User: The target is a WapI family immunity protein from Gammaproteobacteria, and the binder is a nanobody. Where do they meet?

Target sequence: MLFEVGVSNSEKLKIEIIGYEREATGEYYDDNWLSVKVSLSFGGFQGVFSAAFLTRDFHSFLPQLEQLYKSLKGTIKFETLEQQLEFTLTGDGKGNIELAGEAMDEAGPANLLKFYSSFDQTYLPSSISQLTKLCGKYPERGAL

Starting nanobody: EVQLVESGGGLVQAGGSLRLSCVASGINIGGNLMAWYRQPPGNERDWVATIYGGFTPYADSVKGRFTVSRDNAKNTLYLQMNSLEPEDTATYYCWDQKANIWGQGTLVTVSS

Here is the predicted structure of the unmutated complex.
Amino acid sequence: MLFEVGVSNSEKLKIEIIGYEREATGEYYDDNWLSVKVSLSFGGFQGVFSAAFLTRDFHSFLPQLEQLYKSLKGTIKFETLEQQLEFTLTGDGKGNIELAGEAMDEAGPANLLKFYSSFDQTYLPSSISQLTKLCGKYPERGAL
Amino acid sequence: EVQLVESGGGLVQAGGSLRLSCVASGINIGGNLMAWYRQPPGNERDWVATIYGGFTPYADSVKGRFTVSRDNAKNTLYLQMNSLEPEDTATYYCWDQKANIWGQGTLVTVSS
Repeated sequence: MLFEVGVSNSEKLKIEIIGYEREATGEYYDDNWLSVKVSLSFGGFQGVFSAAFLTRDFHSFLPQLEQLYKSLKGTIKFETLEQQLEFTLTGDGKGNIELAGEAMDEAGPANLLKFYSSFDQTYLPSSISQLTKLCGKYPERGAL
Repeated sequence: EVQLVESGGGLVQAGGSLRLSCVASGINIGGNLMAWYRQPPGNERDWVATIYGGFTPYADSVKGRFTVSRDNAKNTLYLQMNSLEPEDTATYYCWDQKANIWGQGTLVTVSS
């Protein structure tokens, strides 16, 4: 299951959901870790690493993406509990979108990649569609 | 009390159609991400379809045969199931993301 942000295979952030790390036990955080593979291609740099992100990290980003697509204005943020990946999308109100982010290849002290890209609003519907599918496939399990 | 209640399940011949309803109470479902799931006998619960804004993704196994829709005035989510196959036999559940609640399910049995 994929969630992608970017314009091409050479200018893209890609998150592949492998699945839940474990069967639900009733412990909120334990039940909501998703095993992921992150792929980055920006300019002359490429990276691939494994991580664990929460269902909530994806679920909370979806309404932000929809709001940005509707208004084309403001800054929205994807962030993760262990800080291995975070990025912002910023709209100028005219259809231009700026991506800025950073990624670490391991939790804790690790190699850091800062990345930047720009694209227009026509690339957002694909990301929203993918994230909508992802949020359906991987519901938040249990209550906070 | 916030509740989701599914209905419209039953026995149907292969090739037939059914429409499932999920009526919400205690919440307004307008604009929420909502989804349908199914649990075949003796198996895990599987995702079927989602609705959010103008986006309605489907599982590959039901794409082209099932349609998710919503009527905000009736506070109801629908699943139209056409060209039913025996493999569609399952208990069907709806889910509301914002409230993070599930319905109790409605049984669909497709006989050959």

Expert: The site is mostly helical, taking in target residues from His59 to Lys70 and from Pro125 to Lys137, plus loop residues such as Pro139 and Gly142. The nanobody's CDR2 lies across the helices, CDR3 reaches target His59 and the loop, and framework residues sit around target Gly136 and Pro139. Numbering is sequential along each chain, with no antibody scheme applied. However plausible they look, all structures and binding effects here are computed rather than measured.

User: Does F55V hurt or help binding?

Expert: It is predicted to hurt badly. Binder Phe55, in CDR2, rests against target Pro125, Ile128, Ser129 and Thr132. Valine reaches only the last two, so the likely cost is the lost nonpolar contact with the proline and isoleucine. The starting design remains the parent sequence.

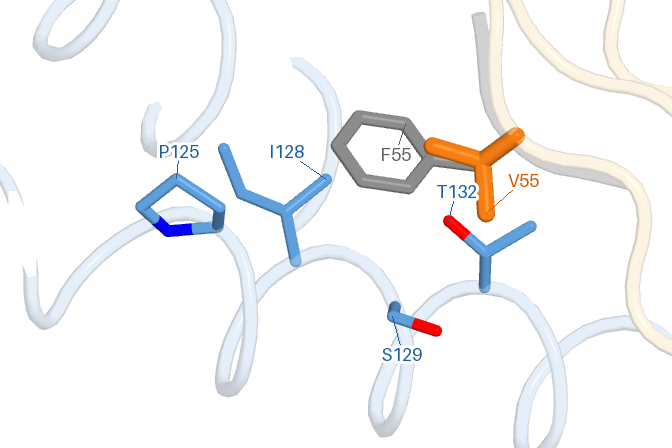
F55V is shown with the old side chain in gray, the new one in orange, and target Pro125, Ile128, Ser129 and Thr132 in blue. Each close-up shows one of several predicted models, with close polar atoms joined by dashes; the text follows the consensus of the predictions, so the two can differ.

User: Does the N28T+P57V candidate bind less well than the parent sequence?

Expert: No, it is predicted to bind better, and both changes enter the parent sequence. Binder position 28, in CDR1, makes no lasting target contact with either residue. In CDR2, Val57 lies against target Thr132 and Lys133 just as proline does, while binder Phe55 loses its contact with Thr132. Replacing proline may relax the backbone, but the contacts don't explain the gain, and neither change can be credited alone.

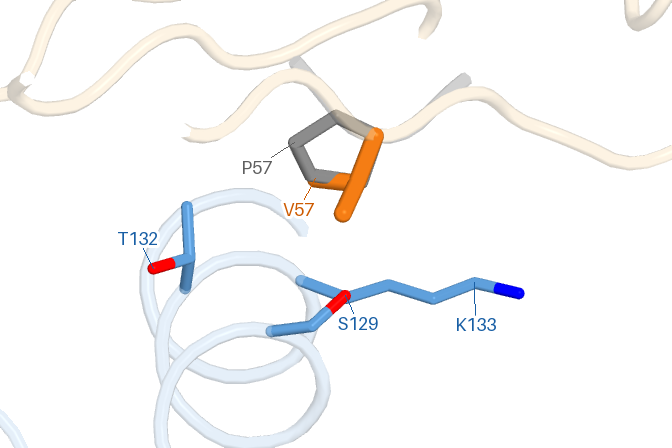
P57V is shown beside target Ser129, Thr132 and Lys133.

User: Does Q97V make binding tighter or looser?

Expert: Far looser, by prediction. Binder Gln97, in CDR3, leans on target His59 and hydrogen-bonds to it. Valine is shorter and has no polar side-chain group to make that bond, a plausible cause of the loss. The candidate cannot be placed reliably on the target, so its own contacts are unknown.

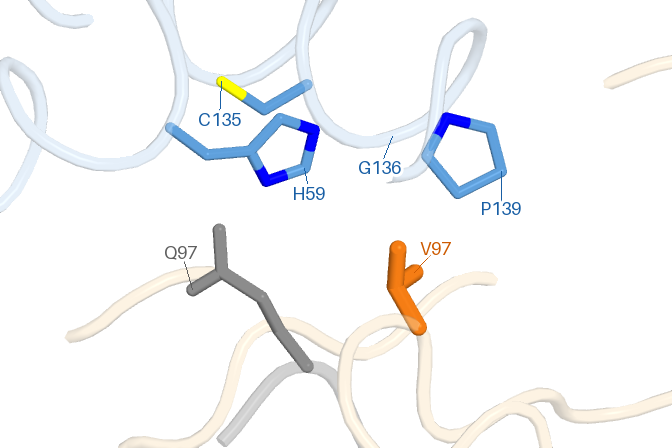
Q97V is shown with target His59, Cys135, Gly136 and Pro139.

User: Say the binder carries V57W+Y58E. Gain, loss, or no real change?

Expert: A large predicted loss. In the parent's CDR2, Val57 sits against target Thr132 and Lys133, and Tyr58 only grazes that lysine. No dependable binding arrangement emerges for the candidate. Tryptophan may be too bulky so close to the helix, or glutamate a poor substitute for the aromatic ring; the two effects can't be separated.

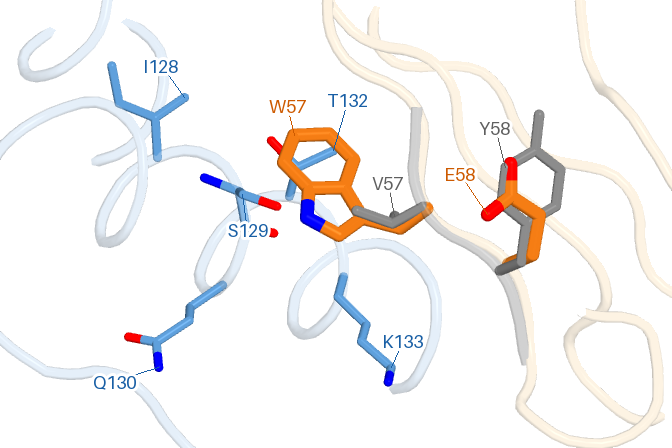
V57W+Y58E is laid onto the parent's pose, near target Ile128, Ser129, Thr132 and Lys133.

User: Does F55W+V57D improve binding?

Expert: No, predicted binding is much worse. Binder Phe55 covers target Pro125, Ile128 and Ser129, with binder Val57 farther along the same helix. The candidate's placement is uncertain. The larger ring may not fit, and aspartate may pay for shedding water against target Thr132, even with the target's positive Lys133 nearby.

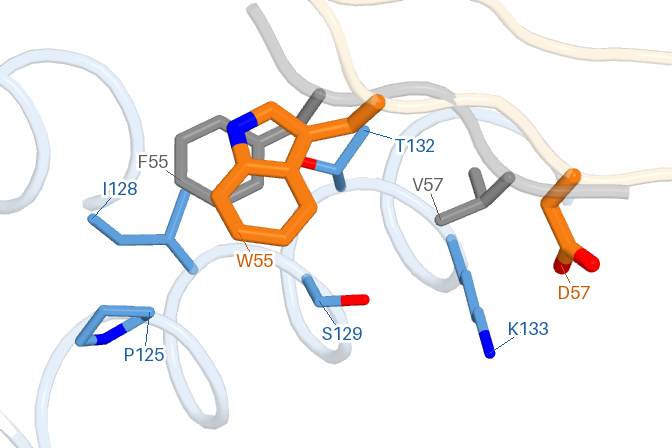
F55W+V57D is shown along target Pro125, Ile128, Ser129, Thr132 and Lys133.

User: Does Y52F+V57L strengthen the binder's hold?

Expert: No, the modelled hold is far weaker, with no trustworthy geometry. Binder Tyr52, in CDR2, contacts target Leu62 and Glu66 and hydrogen-bonds to the glutamate. Phenylalanine keeps the ring but lacks the hydroxyl, while leucine adds bulk where binder Val57 meets target Thr132 and Lys133. Both changes look conservative, yet either could be responsible.

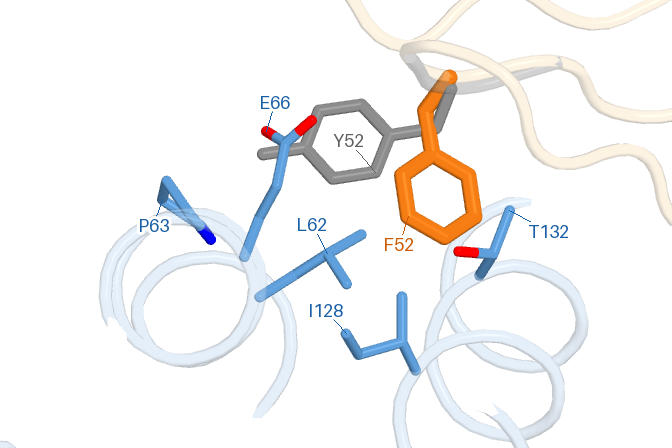
Y52F is laid onto the parent's pose, near target Leu62, Pro63 and Glu66.

User: Say whether T50Q+F55V hurts or helps.

Expert: It hurts severely in the predictions. Binder Thr50, in CDR2, fits against target Thr132 and Gly136, where a longer glutamine may lack room, though the new contacts are unresolved. F55V is already damaging alone in the starting design, so this candidate says little about T50Q itself.

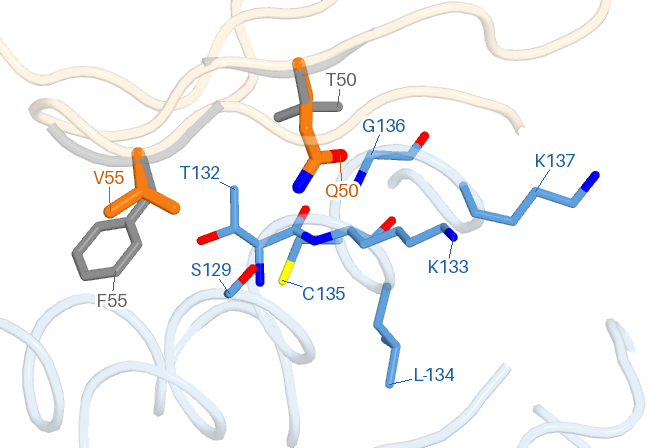
T50Q+F55V is laid onto the parent's pose, near target Ser129, Thr132, Lys133 and Gly136.

User: Does the Y58D candidate bind less well than the parent sequence?

Expert: Yes, it is expected to bind less well. Both tyrosine and aspartate at binder position 58 only brush target Lys133, so the added negative charge earns no salt bridge. The contacts don't account for the decline; perhaps the tyrosine helps support the shape of CDR2.

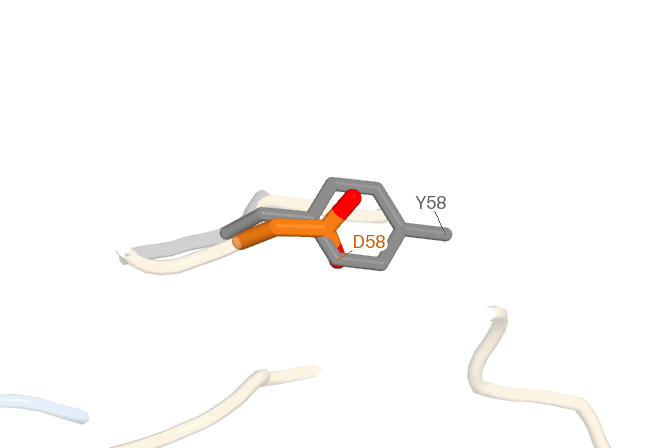
Y58D is shown with no target residue close enough to be drawn.

User: Does the Q97S candidate bind more tightly or more loosely?

Expert: More loosely, as modelled. Serine is polar but apparently too short to reach target His59, and both the hydrogen bond and the packing of binder Gln97 disappear. Binder Leu33, in CDR1, picks up contacts with target Leu62 and Cys135, which evidently don't compensate.

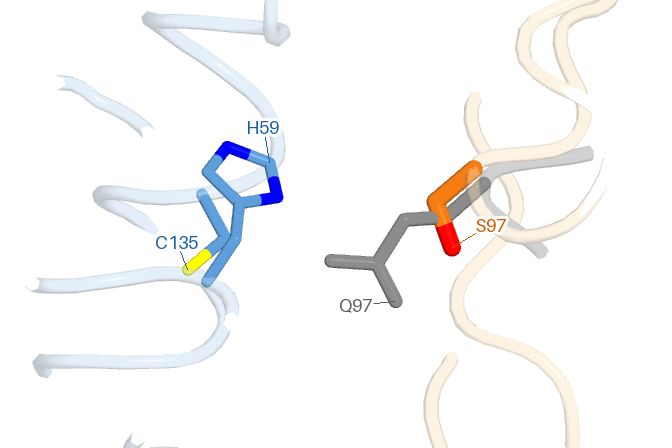
Q97S is shown beside target His59 and Cys135.

User: Suppose we introduce G53I+N100D. Gain, loss, or little difference?

Expert: A large computed loss. Binder Gly53, in CDR2, skims target Glu66, and binder Asn100, in CDR3, hydrogen-bonds to the backbone of target Gly142. Branched isoleucine could strain a loop built around glycine, and aspartate cannot donate a hydrogen bond as asparagine can. Without a reliable structure for this complex, both explanations stay tentative.

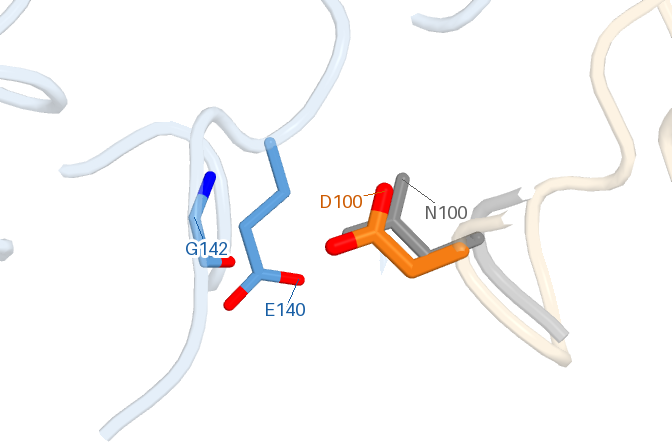
N100D is shown beside target Glu140 and Gly142.

User: Does Y52G improve binding to the target?

Expert: No, it makes predicted binding far worse, and the nanobody finds no clear position. Glycine removes the whole side chain that meets target Leu62 and Glu66, hydrogen bond included, and may also loosen CDR2. As a single change, it suggests that binder Tyr52 is an anchor.

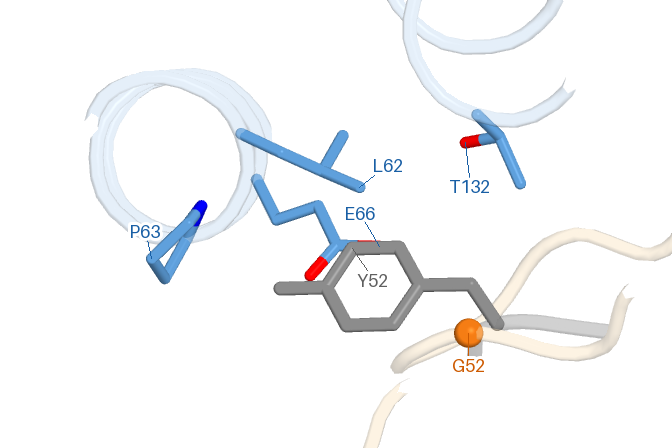
Y52G is shown with target Leu62, Pro63, Glu66 and Thr132.

User: Does N100G strengthen the grip on the target?

Expert: No, the predicted grip weakens. The hydrogen bond from binder Asn100 to the backbone of target Gly142 goes, and glycine makes no consistent contact in its place. That bond probably helps fasten CDR3 to the target's terminal loop.

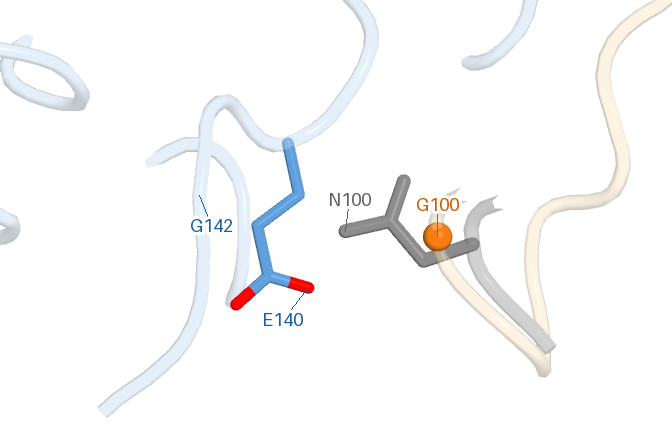
N100G is shown near target Glu140 and Gly142.

User: Does F55T+Q97N hurt or help?

Expert: It is computed to hurt greatly. Threonine replaces the binder ring covering target Pro125, Ile128 and Ser129, while asparagine keeps the amide that meets target His59 but shortens its reach by one carbon. The candidate's contacts can't be read with confidence, though the result agrees with the earlier losses from shortening either side chain.

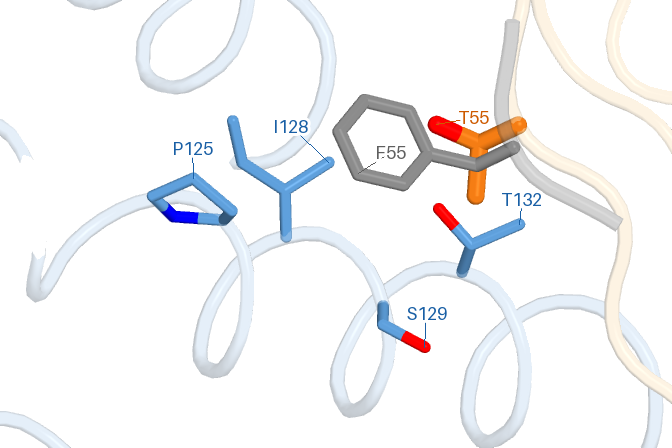
F55T is shown with target Pro125, Ile128, Ser129 and Thr132.

User: Does the G53F candidate bind less well than the parent sequence?

Expert: No, it is predicted to bind better, so G53F joins N28T+P57V in the parent sequence. Where glycine hardly reaches target Glu66, binder Phe53 lies against it, probably adding buried surface. Binder Tyr52 loses its hydrogen bond to that glutamate, which suggests that its ring packing matters more than that bond, at least with Phe53 present.

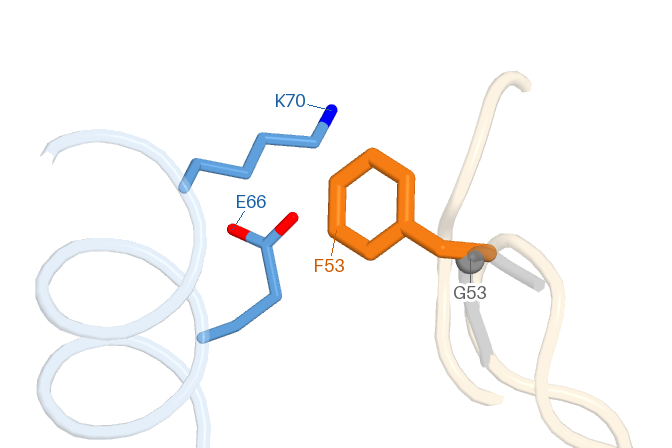
G53F is shown beside target Glu66 and Lys70.

User: Is binding tighter or looser with F53L+F55G?

Expert: Much looser, according to the predictions, with no settled binding geometry. The binder gives up two rings, one against target Glu66 and the other over target Pro125, Ile128 and Ser129. Given the F55V result, losing binder Phe55 could be explanation enough, so the effect of leucine remains unknown.

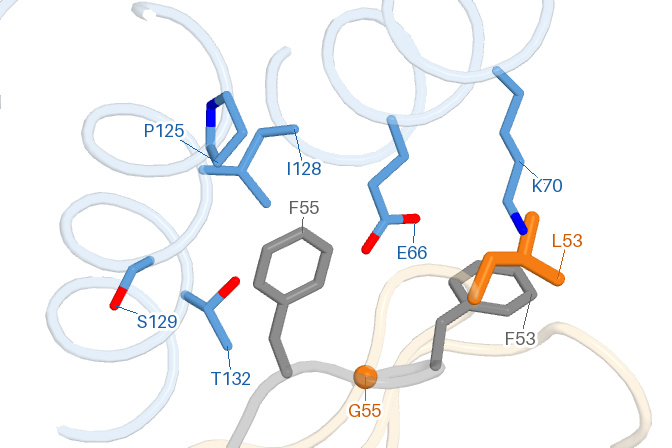
F53L+F55G is shown with target Glu66, Lys70, Pro125, Ile128 and Ser129.

User: Say we put in F53H+Q97D. Gain, loss, or no real change?

Expert: A predicted loss. Binder His53 still rests on target Glu66, with a smaller, more polar ring. Binder Asp97 keeps a hydrogen bond to target His59 but no longer packs against it. Either change could be the cause. The loss comes despite new contacts from binder Leu33 to target Leu62 and Cys135, and a hydrogen bond from binder Tyr37 to the backbone of target Lys137.

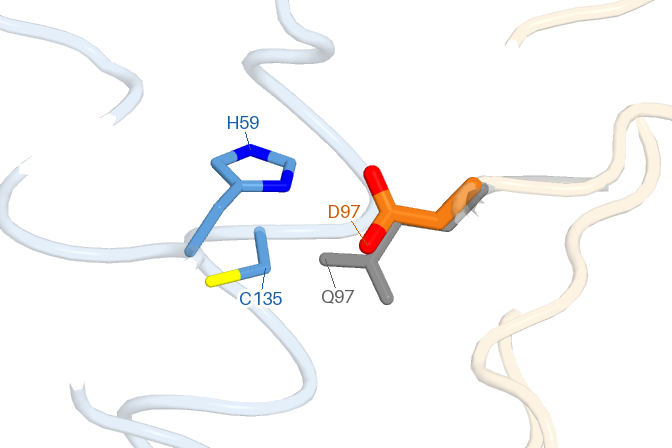
Q97D is shown near target His59 and Cys135.

User: Does G54E+K98R improve binding?

Expert: Yes, predicted binding improves, and both changes are kept. Binder Gly54, in CDR2, has no persistent target contact, whereas glutamate there forms a salt bridge with target Lys70. Binder position 98, in CDR3, makes no stable contact as lysine or arginine. The new charge pair is the likelier explanation, although no candidate isolates it.

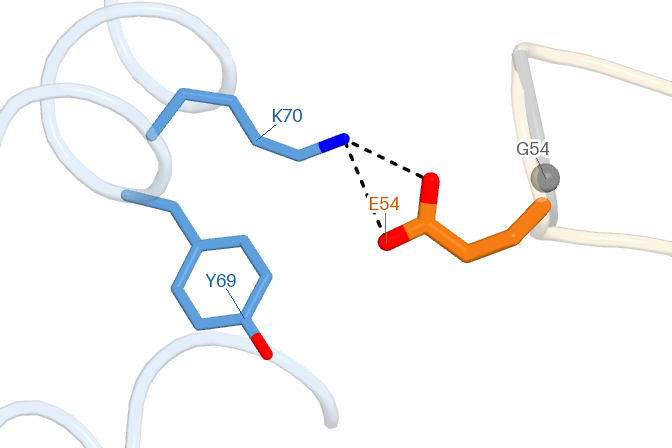
G54E is shown beside target Tyr69 and Lys70.

User: Which design is best overall?

Expert: The one carrying N28T+G53F+G54E+P57V+K98R. It is predicted to bind far better than the start, and its interface is modelled with confidence.

Its sequence is: EVQLVESGGGLVQAGGSLRLSCVASGITIGGNLMAWYRQPPGNERDWVATIYFEFTVYADSVKGRFTVSRDNAKNTLYLQMNSLEPEDTATYYCWDQRANIWGQGTLVTVSS

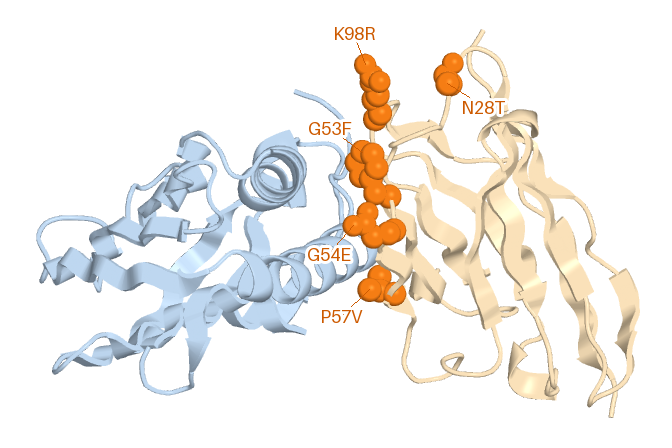
The whole final complex is shown with the target in pale blue, the binder in pale orange, and side chains that differ from the start as orange spheres.

User: What does this target want from a binder?

Expert: The predictions favor aromatic CDR2 side chains across the helices: binder Tyr52 on target Leu62 and Glu66, binder Phe53 on that same glutamate, and binder Phe55 on target Pro125, Ile128 and Ser129. In CDR3 they favor amides with enough reach, binder Gln97 for target His59 and binder Asn100 for the backbone of target Gly142. Binder Glu54 opposite target Lys70 and a compact binder Val57 against target Thr132 and Lys133 also appear suitable, though each arrives with a second change.

Binder Tyr37, Trp47 and Thr50 surround target Gly136, while binder Leu33 meets target Thr132 and binder Trp95 meets target Pro139. None of these is changed alone, so their preferences remain open.

The predictions argue against shrinking binder positions 52, 55, 97 or 100, and against replacing binder Tyr58 with an acid. Less certainly, since the evidence comes from paired changes, they disfavor extra bulk or negative charge at binder position 57. An added charge looks useful only where it can actually reach a partner.